Nanobody swaps against a 6-O-methylguanine-DNA methyltransferase

The target is 6-O-methylguanine-DNA methyltransferase from a yeast of the Debaryomycetaceae family.

Target sequence: MRLTDESKAFHFGVYSIVFQIPYGKVTSYGHIAYLLNKPQNSRQVGSSLKHCSFIISQLNENLDPSNSDWLNVNELPWWRVVSSSGKISPREANGQYIQRDKLLQENVAVSEGHMVDMDEYGWFPEDINY

Starting nanobody, with residues numbered sequentially along the chain: QVQLVETGGGLVQAGGSLRLSCAASGRTASRYPIAWFRQAPGTEREFVALIIGTSFALYADSVKGRFVISRDNDKNMAYLQMNSLKSEDTAIYYCGAGRRLSVDTDVALSVVAYWGQGTQVTVSS

Here is the predicted structure of the unmutated complex.
């Protein structure tokens, strides 16, 4: 199924923001939605990250890897996105533990309850570069 | 700060074409989404087209298939190629830029951070 032009723009926006989350920091699904001026769409941000391999393949269709809009899914730091409370979302097949391990590798502490201290590790800019 | 200057407006016969240019200057100008809006007398400014990066363009339904937005980041220029012009396309055309421009066709005017001065397009029948 092909993505609409509006859906492509939304997903490209999501990934562009995610690529800018600094190493050792996290942000929330809701803040990404806010930065895109779609504050009601935090669930759609989550879905965009869940399906990023397929969606990025669609965004890259007909783009040369040298194009500035070309996205390398293998470099997308999806693990740096958590809920506004700092809770790591349940994911299929132990994905919650995979995210935890990636955050710990960046020295982001994750509690036994799968919580990140958003006061310490949160990244919540009011503006960003695309 | 970003400064935007529109050029390329003018008088054209219906069915004709015009190409508008938006020159952007200032720090980080090439990184913002660029949008074109237009305003006819007695109406509010309305969305025409948006480009994110150089590859992801969106259009208002009224101009789809007739207008093409493009962008050259090396020159800090955005363009609006307007084909098959109709009298209803008569308006002042503005380019706008903003850090949080919407990623759909419902672009709220309040999120545009920088506007150009506008360029008049008049389509005669």
């Amino acid at each position: 199924m092909r993505l609409t032009d509006e859906s492509k723009a939304f997903h490209f926006g999501v990934y562009s923001i995610v690529f800018q989350i600094p190493y050792g920091k996290v942000t929330s699904y809701g803040h990404i939605a806010y930065l895109l001026n779609k504050p009601q769409n935090s669930r759609q941000v989550g879905s965009s990250l869940k399906h990023c391999s397929f969606i990025i393949s669609q965004l890259n269709e007909n783009l040369d890897p040298s194009n500035s809009d070309w996205l390398n899914v293998n470099e997308l730091p999806w693990w740096r996105v958590v809920s506004s409370s700092g809770k790591i979302s349940p994911r299929e097949a132990n994905g919650q533990y995979i995210q935890r391990d990636k955050l710990l590798q960046e020295n982001v502490a994750v509690s036994e309850g799968h919580m990140v201290d958003m006061d310490e590790y949160g990244w919540f800019p009011e503006d960003i570069n695309y | 700060q970003v400064q935007l200057v529109e050029t390329g407006g003018g008088l054209v016969q219906a069915g004709g074409s015009l190409r508008l240019s938006c020159a952007a200057s200032g720090r980080t100008a090439s990184r913002y989404p660029i949008a074109w809006f237009r305003q006819a007398p007695g109406t509010e400014r309305e969305f025409v087209a948006l480009i994110i990066g150089t590859s992801f363009a969106l259009y208002a339904d009224s101009v789809k298939g007739r207008f093409v937005i493009s962008r050259d980041n090396d020159k800090n220029m955005a363009y609006l190629q307007m084909n098959s012009l109709k009298s209803e396309d008569t308006a002042i055309y503005y380019c706008g830029a903003g850090r949080r421009l919407s990623v759909d066709t419902d672009v709220a005017l309040s999120v545009v951070a920088y506007w150009g001065q506008g360029t008049q397009v008049t389509v005669s029948s």

Every structure and every binding effect described here was predicted in silico, and none was measured.

1. For the binder in complex with the target, the variant with leucine in place of Ile52 was predicted to be an affinity-enhancing change. Residue 52 sits in CDR2, where the isoleucine packed against the target's Ala9 and Phe12. Leucine kept both neighbours. The two side chains are equally greasy and differ only in shape, so the contacts alone do not explain the gain. Leu52 was carried forward into the running best.

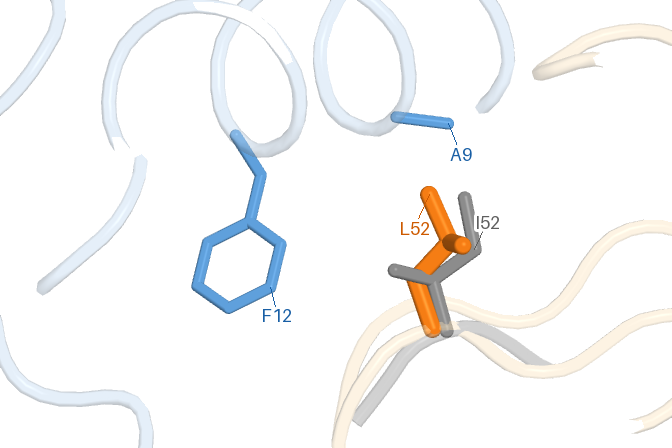
Leucine (orange) in place of Ile52 (gray), with the target's Ala9 and Phe12 in blue. In every panel, a dashed line is a polar contact in that particular model; only those that persist from model to model count as bonds in the text.

2. It would seem that proline in place of Gly98 left predicted affinity for the target about where it was. Gly98, in CDR3, had no steady contact with the target, and Pro98 came only loosely near the target's Ile128. Around it, the binder's Arg31 lost a backbone-to-backbone hydrogen bond with the target's Tyr130 but gained packing on Phe12, while Pro33 moved from Tyr130 to Ile128. These small gains and losses may have cancelled out. The running best kept Gly98.

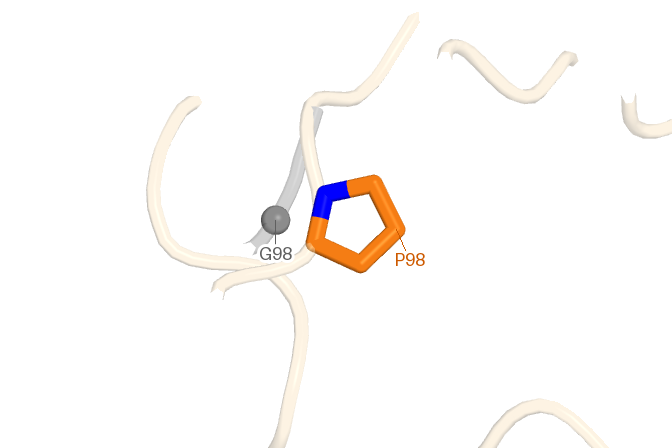
Proline in place of Gly98, with no target residue close enough to be drawn.

3. Computed glycine in place of Phe56 vs. the running best; predicted outcome strongly negative for binding. Phe56, in CDR2, lay against the target's Lys8, Phe12, Leu59 and Asp69. Glycine has no side chain to offer them, and the model could not place it with confidence. The likely reason is the loss of a large aromatic surface from a largely greasy patch. Phe56 stayed.

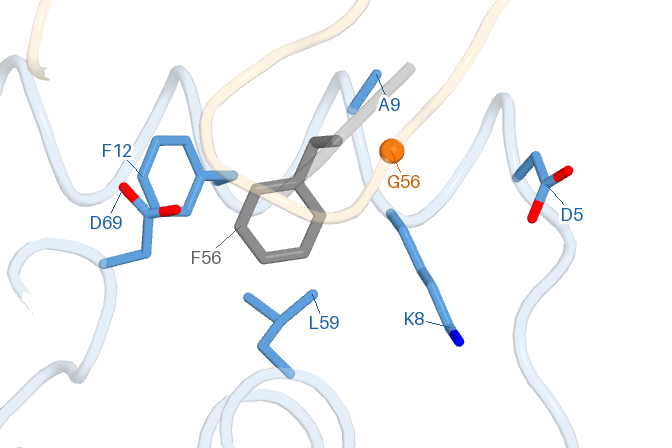
Glycine in place of Phe56, near the target's Asp5, Lys8, Ala9, Phe12, Leu59 and Asp69.

4. Once the variant with aspartate in place of Ser102 was adopted, the binder was predicted to bind the target more loosely. Ser102, in CDR3, had only grazed the target's Leu36 and Asn37. Aspartate packed against Asn37 and hydrogen-bonded to it, and the neighbouring Arg99 and Leu101 also gained contacts, though Arg31 lost its backbone bond with Tyr130. On paper this looks like a richer interface, so the contacts do not account for the loss. Ser102 stayed.

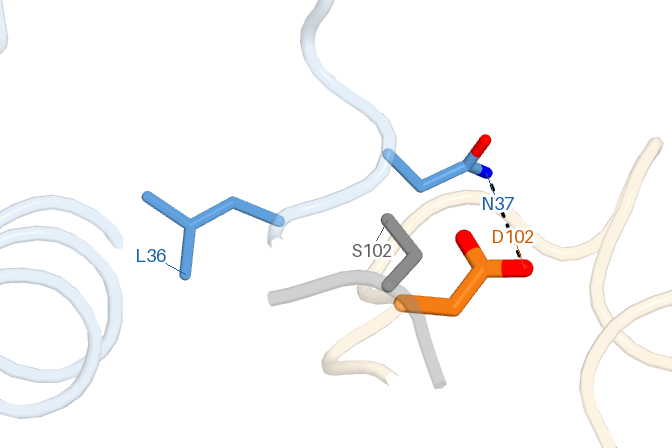
Aspartate in place of Ser102, near the target's Leu36 and Asn37.

5. Per the model, glutamate in place of Asp104 probably lowered affinity for the target. Asp104, in CDR3, formed a salt bridge with the target's Lys38. Glutamate carries the same charge on a longer side chain and kept that salt bridge, while the binder's Leu101 even picked up packing on Leu36 and Tyr130. Nothing in the contacts explains the drop, though the extra length may fit less well. Asp104 stayed.

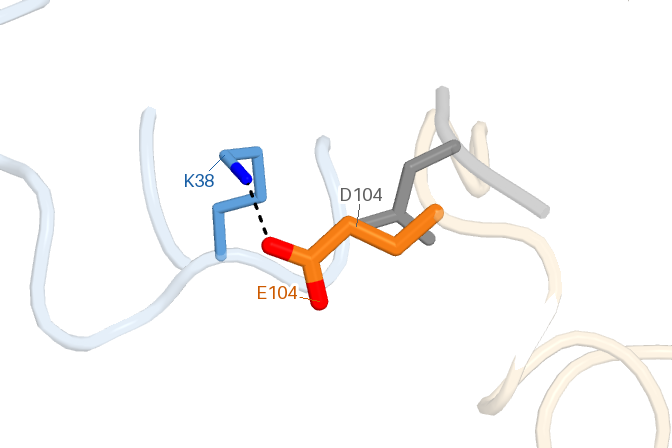
Glutamate in place of Asp104, near the target's Lys38.

6. Leucine in place of Ser102 seemed to enhance affinity, by the model's prediction. Leu102 only brushed the target's Asn37, so its own contacts say little. The changes lay elsewhere in the binder: Lys64 formed a salt bridge with the target's Glu6, Arg99 gained a backbone-to-backbone hydrogen bond with Ile128, and the Arg100 side chain bonded to the backbone of Tyr34. Those new bonds may be the source of the gain. Leu102 joined Leu52 in the running best.

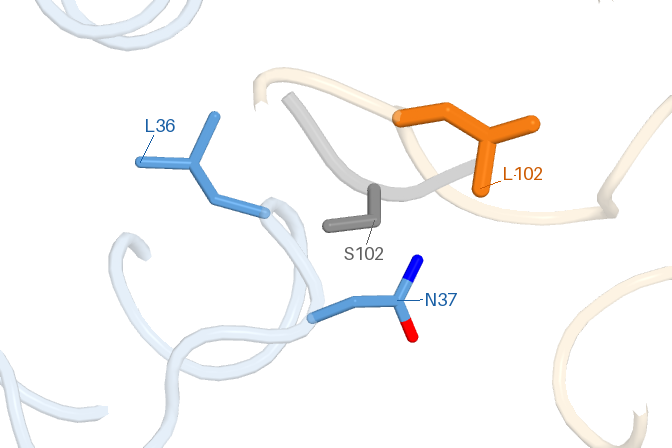
Leucine in place of Ser102, near the target's Leu36 and Asn37.

7. For the binder in complex with the target, the variant with glutamine in place of Gly53 was predicted to be a strongly affinity-reducing change. Gly53, in CDR2, lay close to the target's Phe12 and Asp69 without firm contact. The model found no position for Gln53 that it trusted. A likely reason is size: glycine occupies almost no space, and a long side chain may not fit between the loop and the target. Gly53 stayed.

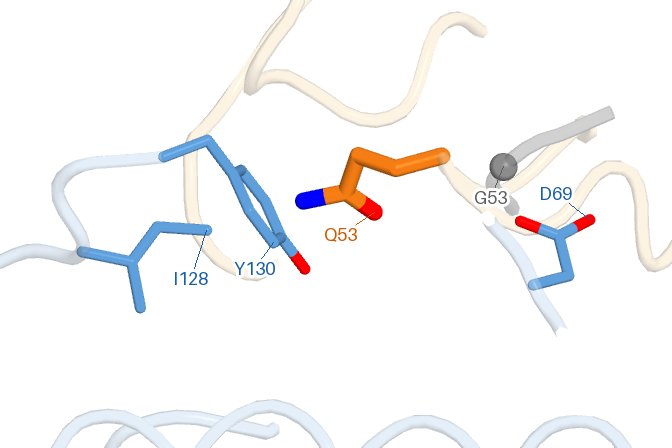
Glutamine in place of Gly53, laid onto the earlier design's pose, near the target's Asp69, Ile128 and Tyr130.

8. It would seem that alanine in place of Arg27 left predicted affinity for the target about where it was. Arg27, in CDR1, had no steady contact with the target, and neither did Ala27. Removing a long, charged side chain cost nothing noticeable, presumably because the interface was not using it. The running best kept Arg27.

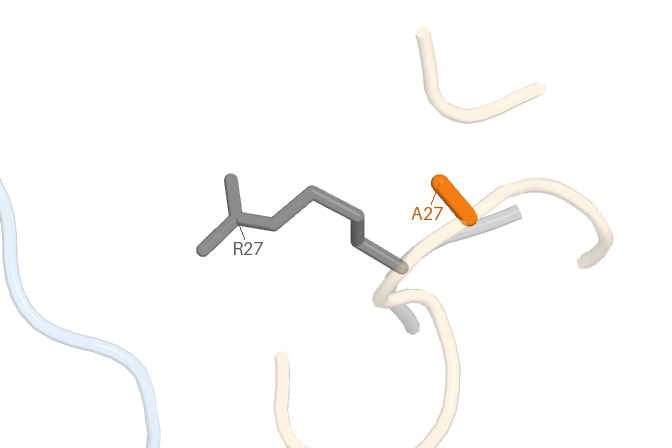
Alanine in place of Arg27, the old binder laid onto the new pose, with no target residue close enough to be drawn.

9. Computed arginine in place of Gly53, lysine in place of Arg99 and glycine in place of Val107 vs. the running best; predicted outcome strongly negative for binding. Arg53 gained a good deal: packing on the target's Phe12 and Tyr130, a salt bridge with Asp69 and a hydrogen bond to the backbone of Ser68. Lys99, in CDR3, still packed on Asp127 but lost Arg99's salt bridge and its backbone bond with Ile128. Lys64 also lost its salt bridge with Glu6. The lost bonds may have outweighed the new ones, but the three swaps cannot be separated. None was kept.

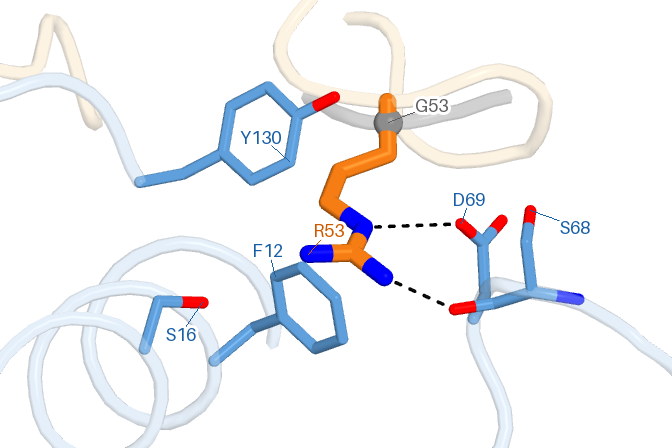
Arginine in place of Gly53, near the target's Phe12, Ser16, Ser68, Asp69 and Tyr130.

10. Once the variant with histidine in place of Leu102 was adopted, the binder was predicted to bind the target more loosely. His102 gained a hydrogen bond to the target's Asn37, as Asp102 had. In exchange, Arg99 lost its backbone bond with Ile128, and Arg100 lost its bond to the backbone of Tyr34. The new bond probably did not make up for those two. Leu102 stayed.

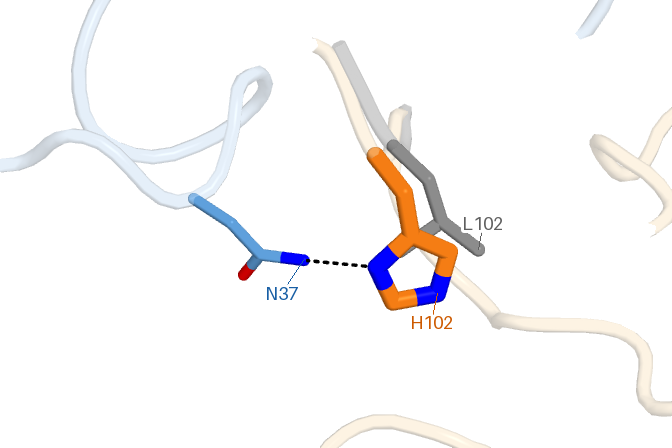
Histidine in place of Leu102, near the target's Asn37.

11. Per the model, arginine in place of Gly53, lysine in place of Arg99 and phenylalanine in place of Leu101 together probably lowered affinity for the target by a large margin. Leu101, in CDR3, had been well buried against the target's Gly13, Ile17, Leu36, Ile128 and Tyr130, and its backbone bonded to Leu35 and Asn37. None of the three new residues could be placed with confidence, so there are no contacts to reason from, and the blame cannot be divided. The running best was unchanged.

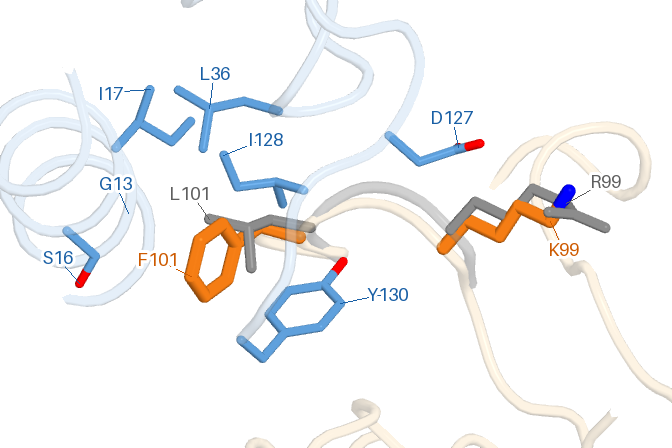
Phenylalanine in place of Leu101 and lysine in place of Arg99, near the target's Gly13, Ser16, Ile17, Leu36, Asp127, Ile128 and Tyr130.

12. Arginine in place of Ser30, serine in place of Thr54 and glutamate in place of Phe56 together seemed to diminish affinity severely, by the model's prediction. Ser30 had no steady contact, Thr54 hydrogen-bonded to the target's Asp69 through both backbone and side chain, and Phe56 filled its greasy patch. The model could not settle any of the replacements. A charged glutamate suits that patch poorly and would sit near the like-charged Asp69, which may have contributed, but the swaps were not tested apart. None was kept.

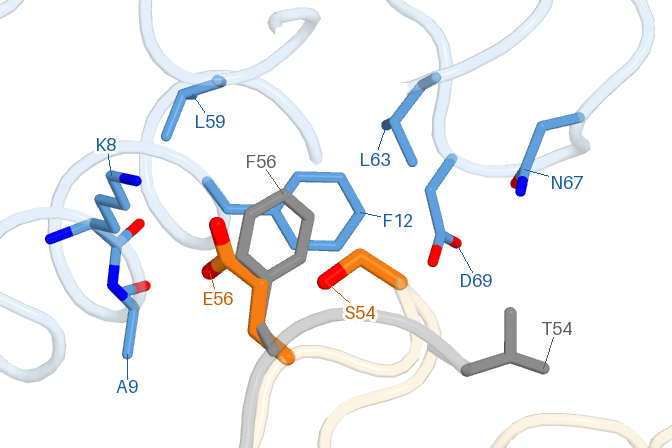
Glutamate in place of Phe56 and serine in place of Thr54, laid onto the earlier design's pose, near the target's Lys8, Ala9, Phe12, Leu59, Leu63, Asn67 and Asp69.

13. For the binder in complex with the target, the variant with threonine in place of Arg27, leucine in place of Phe56 and valine in place of Arg99 was predicted to be an affinity-reducing change. Leu56 still packed on the target's Lys8 and Phe12 and reached Ala9, but lost Leu59 and Asp69. Val99 kept its backbone bond with Ile128, yet, being uncharged, could not keep the salt bridge with Asp127. Either loss could have contributed. All three swaps were dropped.

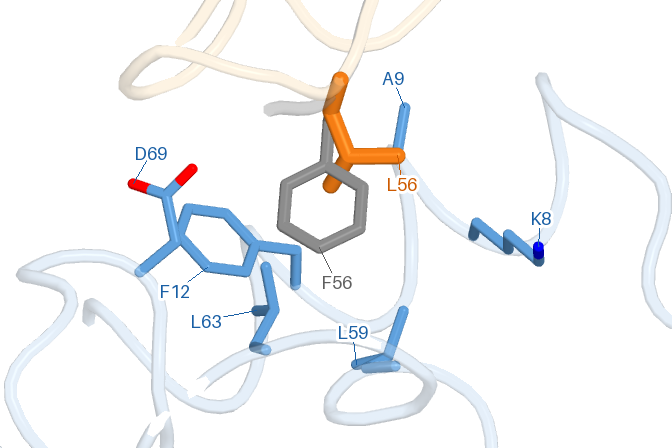
Leucine in place of Phe56, near the target's Lys8, Ala9, Phe12, Leu59, Leu63 and Asp69.

14. It would seem that aspartate in place of Val103 left predicted affinity for the target much lower. Val103, in CDR3, nestled against the target's Ala9, Phe10, Leu36 and Lys38. Asp103 held on to Lys38 alone. A charged side chain is a poor match for the greasy residues there, and the nearby lysine evidently did not compensate. Val103 stayed.

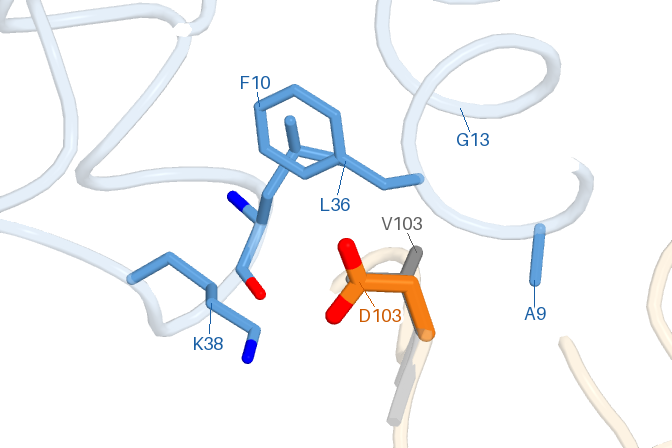
Aspartate in place of Val103, near the target's Ala9, Phe10, Gly13, Leu36 and Lys38.

15. Computed proline in place of Gly98, phenylalanine in place of Leu101 and serine in place of Asp106 vs. the running best; predicted outcome positive for binding. The backbone of Pro98 now hydrogen-bonded to the target's Tyr130. Phe101 kept Gly13, Ile17 and Leu36 and added Ser16, but gave up Ile128 and Tyr130. Ser106 only neared Asn37. Elsewhere, Val2 packed on Tyr130 and Arg31 bonded to the backbone of Ser68, while Lys64 lost its salt bridge with Glu6. The gain belongs to the trio: Pro98 alone had been level in an earlier background. All three joined the running best.

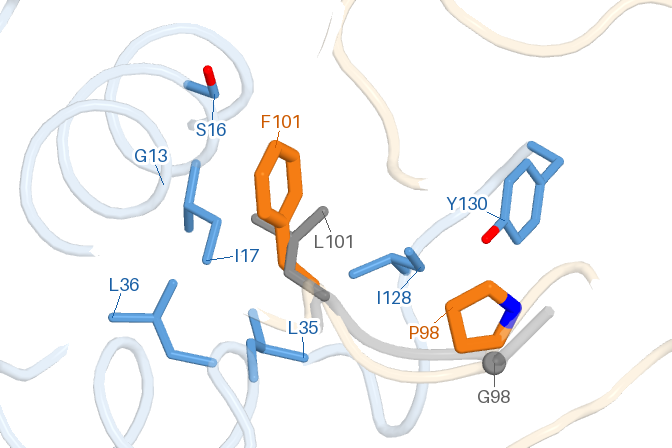
Phenylalanine in place of Leu101 and proline in place of Gly98, near the target's Gly13, Ser16, Ile17, Leu35, Leu36, Ile128 and Tyr130.

16. Once the variant with leucine in place of Phe56, alanine in place of Arg100 and histidine in place of Val103 was adopted, the binder was predicted to bind the target more loosely. Arg100, in CDR3, had bonded to the target's Tyr34 and the backbone of Glu126 and formed a salt bridge with Asp127. Ala100 kept only packing on Asn37. His103 held all of Val103's neighbours, while Leu56 lost Leu59. The stripped-out arginine bonds are a plausible cause, though not an isolated one. None was kept.

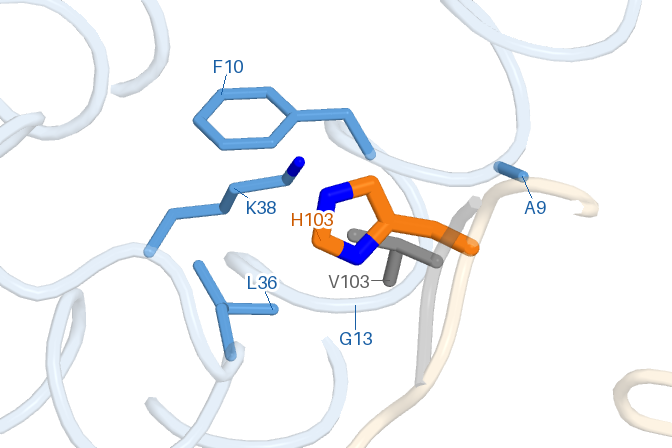
Histidine in place of Val103, near the target's Ala9, Phe10, Gly13, Leu36 and Lys38.

17. Per the model, lysine in place of Leu58 probably lowered affinity for the target. Leu58, in CDR2, packed on the target's Asp5, Glu6 and Ala9. A positive charge beside two acids sounds promising, yet Lys58 formed no salt bridge and merely skimmed all three. The lost packing was probably not repaid. Leu58 stayed.

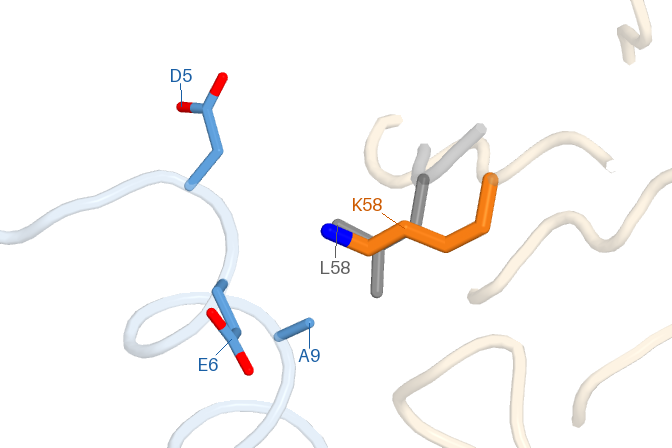
Lysine in place of Leu58, near the target's Asp5, Glu6 and Ala9.

18. Methionine in place of Thr54 seemed to leave affinity about intact, by the model's prediction. Thr54 bonded to the target's Asp69 through both its backbone and its side chain. Methionine cannot make the side-chain bond, but the backbone bond remained, which may be why little changed. The running best kept Thr54.

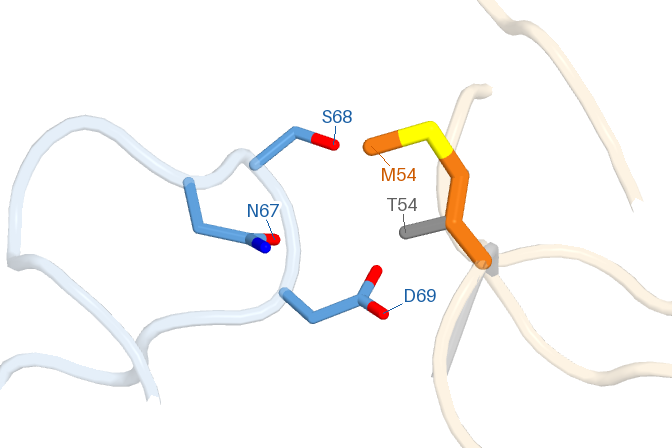
Methionine in place of Thr54, near the target's Asn67, Ser68 and Asp69.

The overall best was therefore the design from paragraph 15, carrying Leu52, Pro98, Phe101, Leu102 and Ser106, and it was predicted to bind far more tightly than the starting nanobody: QVQLVETGGGLVQAGGSLRLSCAASGRTASRYPIAWFRQAPGTEREFVALILGTSFALYADSVKGRFVISRDNDKNMAYLQMNSLKSEDTAIYYCGAPRRFLVDTSVALSVVAYWGQGTQVTVSS

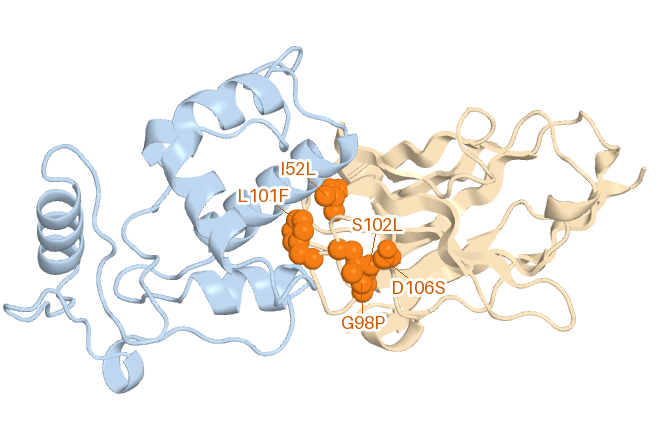
The whole final complex, with the target in pale blue, the binder in pale orange and the side chains that differ from the start as orange spheres.

What this target wants from a binder

The predictions favor a greasy CDR2 face against the target's Ala9, Phe12 and Leu59. Position 52 did best with leucine, and position 58 favored leucine over lysine. Position 56 favored a large aromatic: glycine was far worse, and leucine and glutamate appeared only in combinations that lost. Position 53 is best left as glycine, since glutamine alone was far worse and arginine featured only in losing groups. At position 54, the backbone bond to Asp69 seems to matter more than the side chain.

In CDR3, position 103 wants a small greasy residue among Ala9, Phe10 and Leu36, and aspartate should be avoided there. Position 102 favored leucine over serine, aspartate and histidine, so an added bond to Asn37 is no promise of gain. Aspartate at 104, facing Lys38, was preferred to glutamate. Arginines at 99 and 100 suit the acidic Asp127, and every combination that replaced either one lost, though none tested them singly. Phenylalanine at 101 can work, since it was part of a winning trio, but it also appeared in a losing one.

The broader lesson is to fill the greasy patches, keep charges where they meet an opposite partner, and not to judge a swap by its new contacts alone.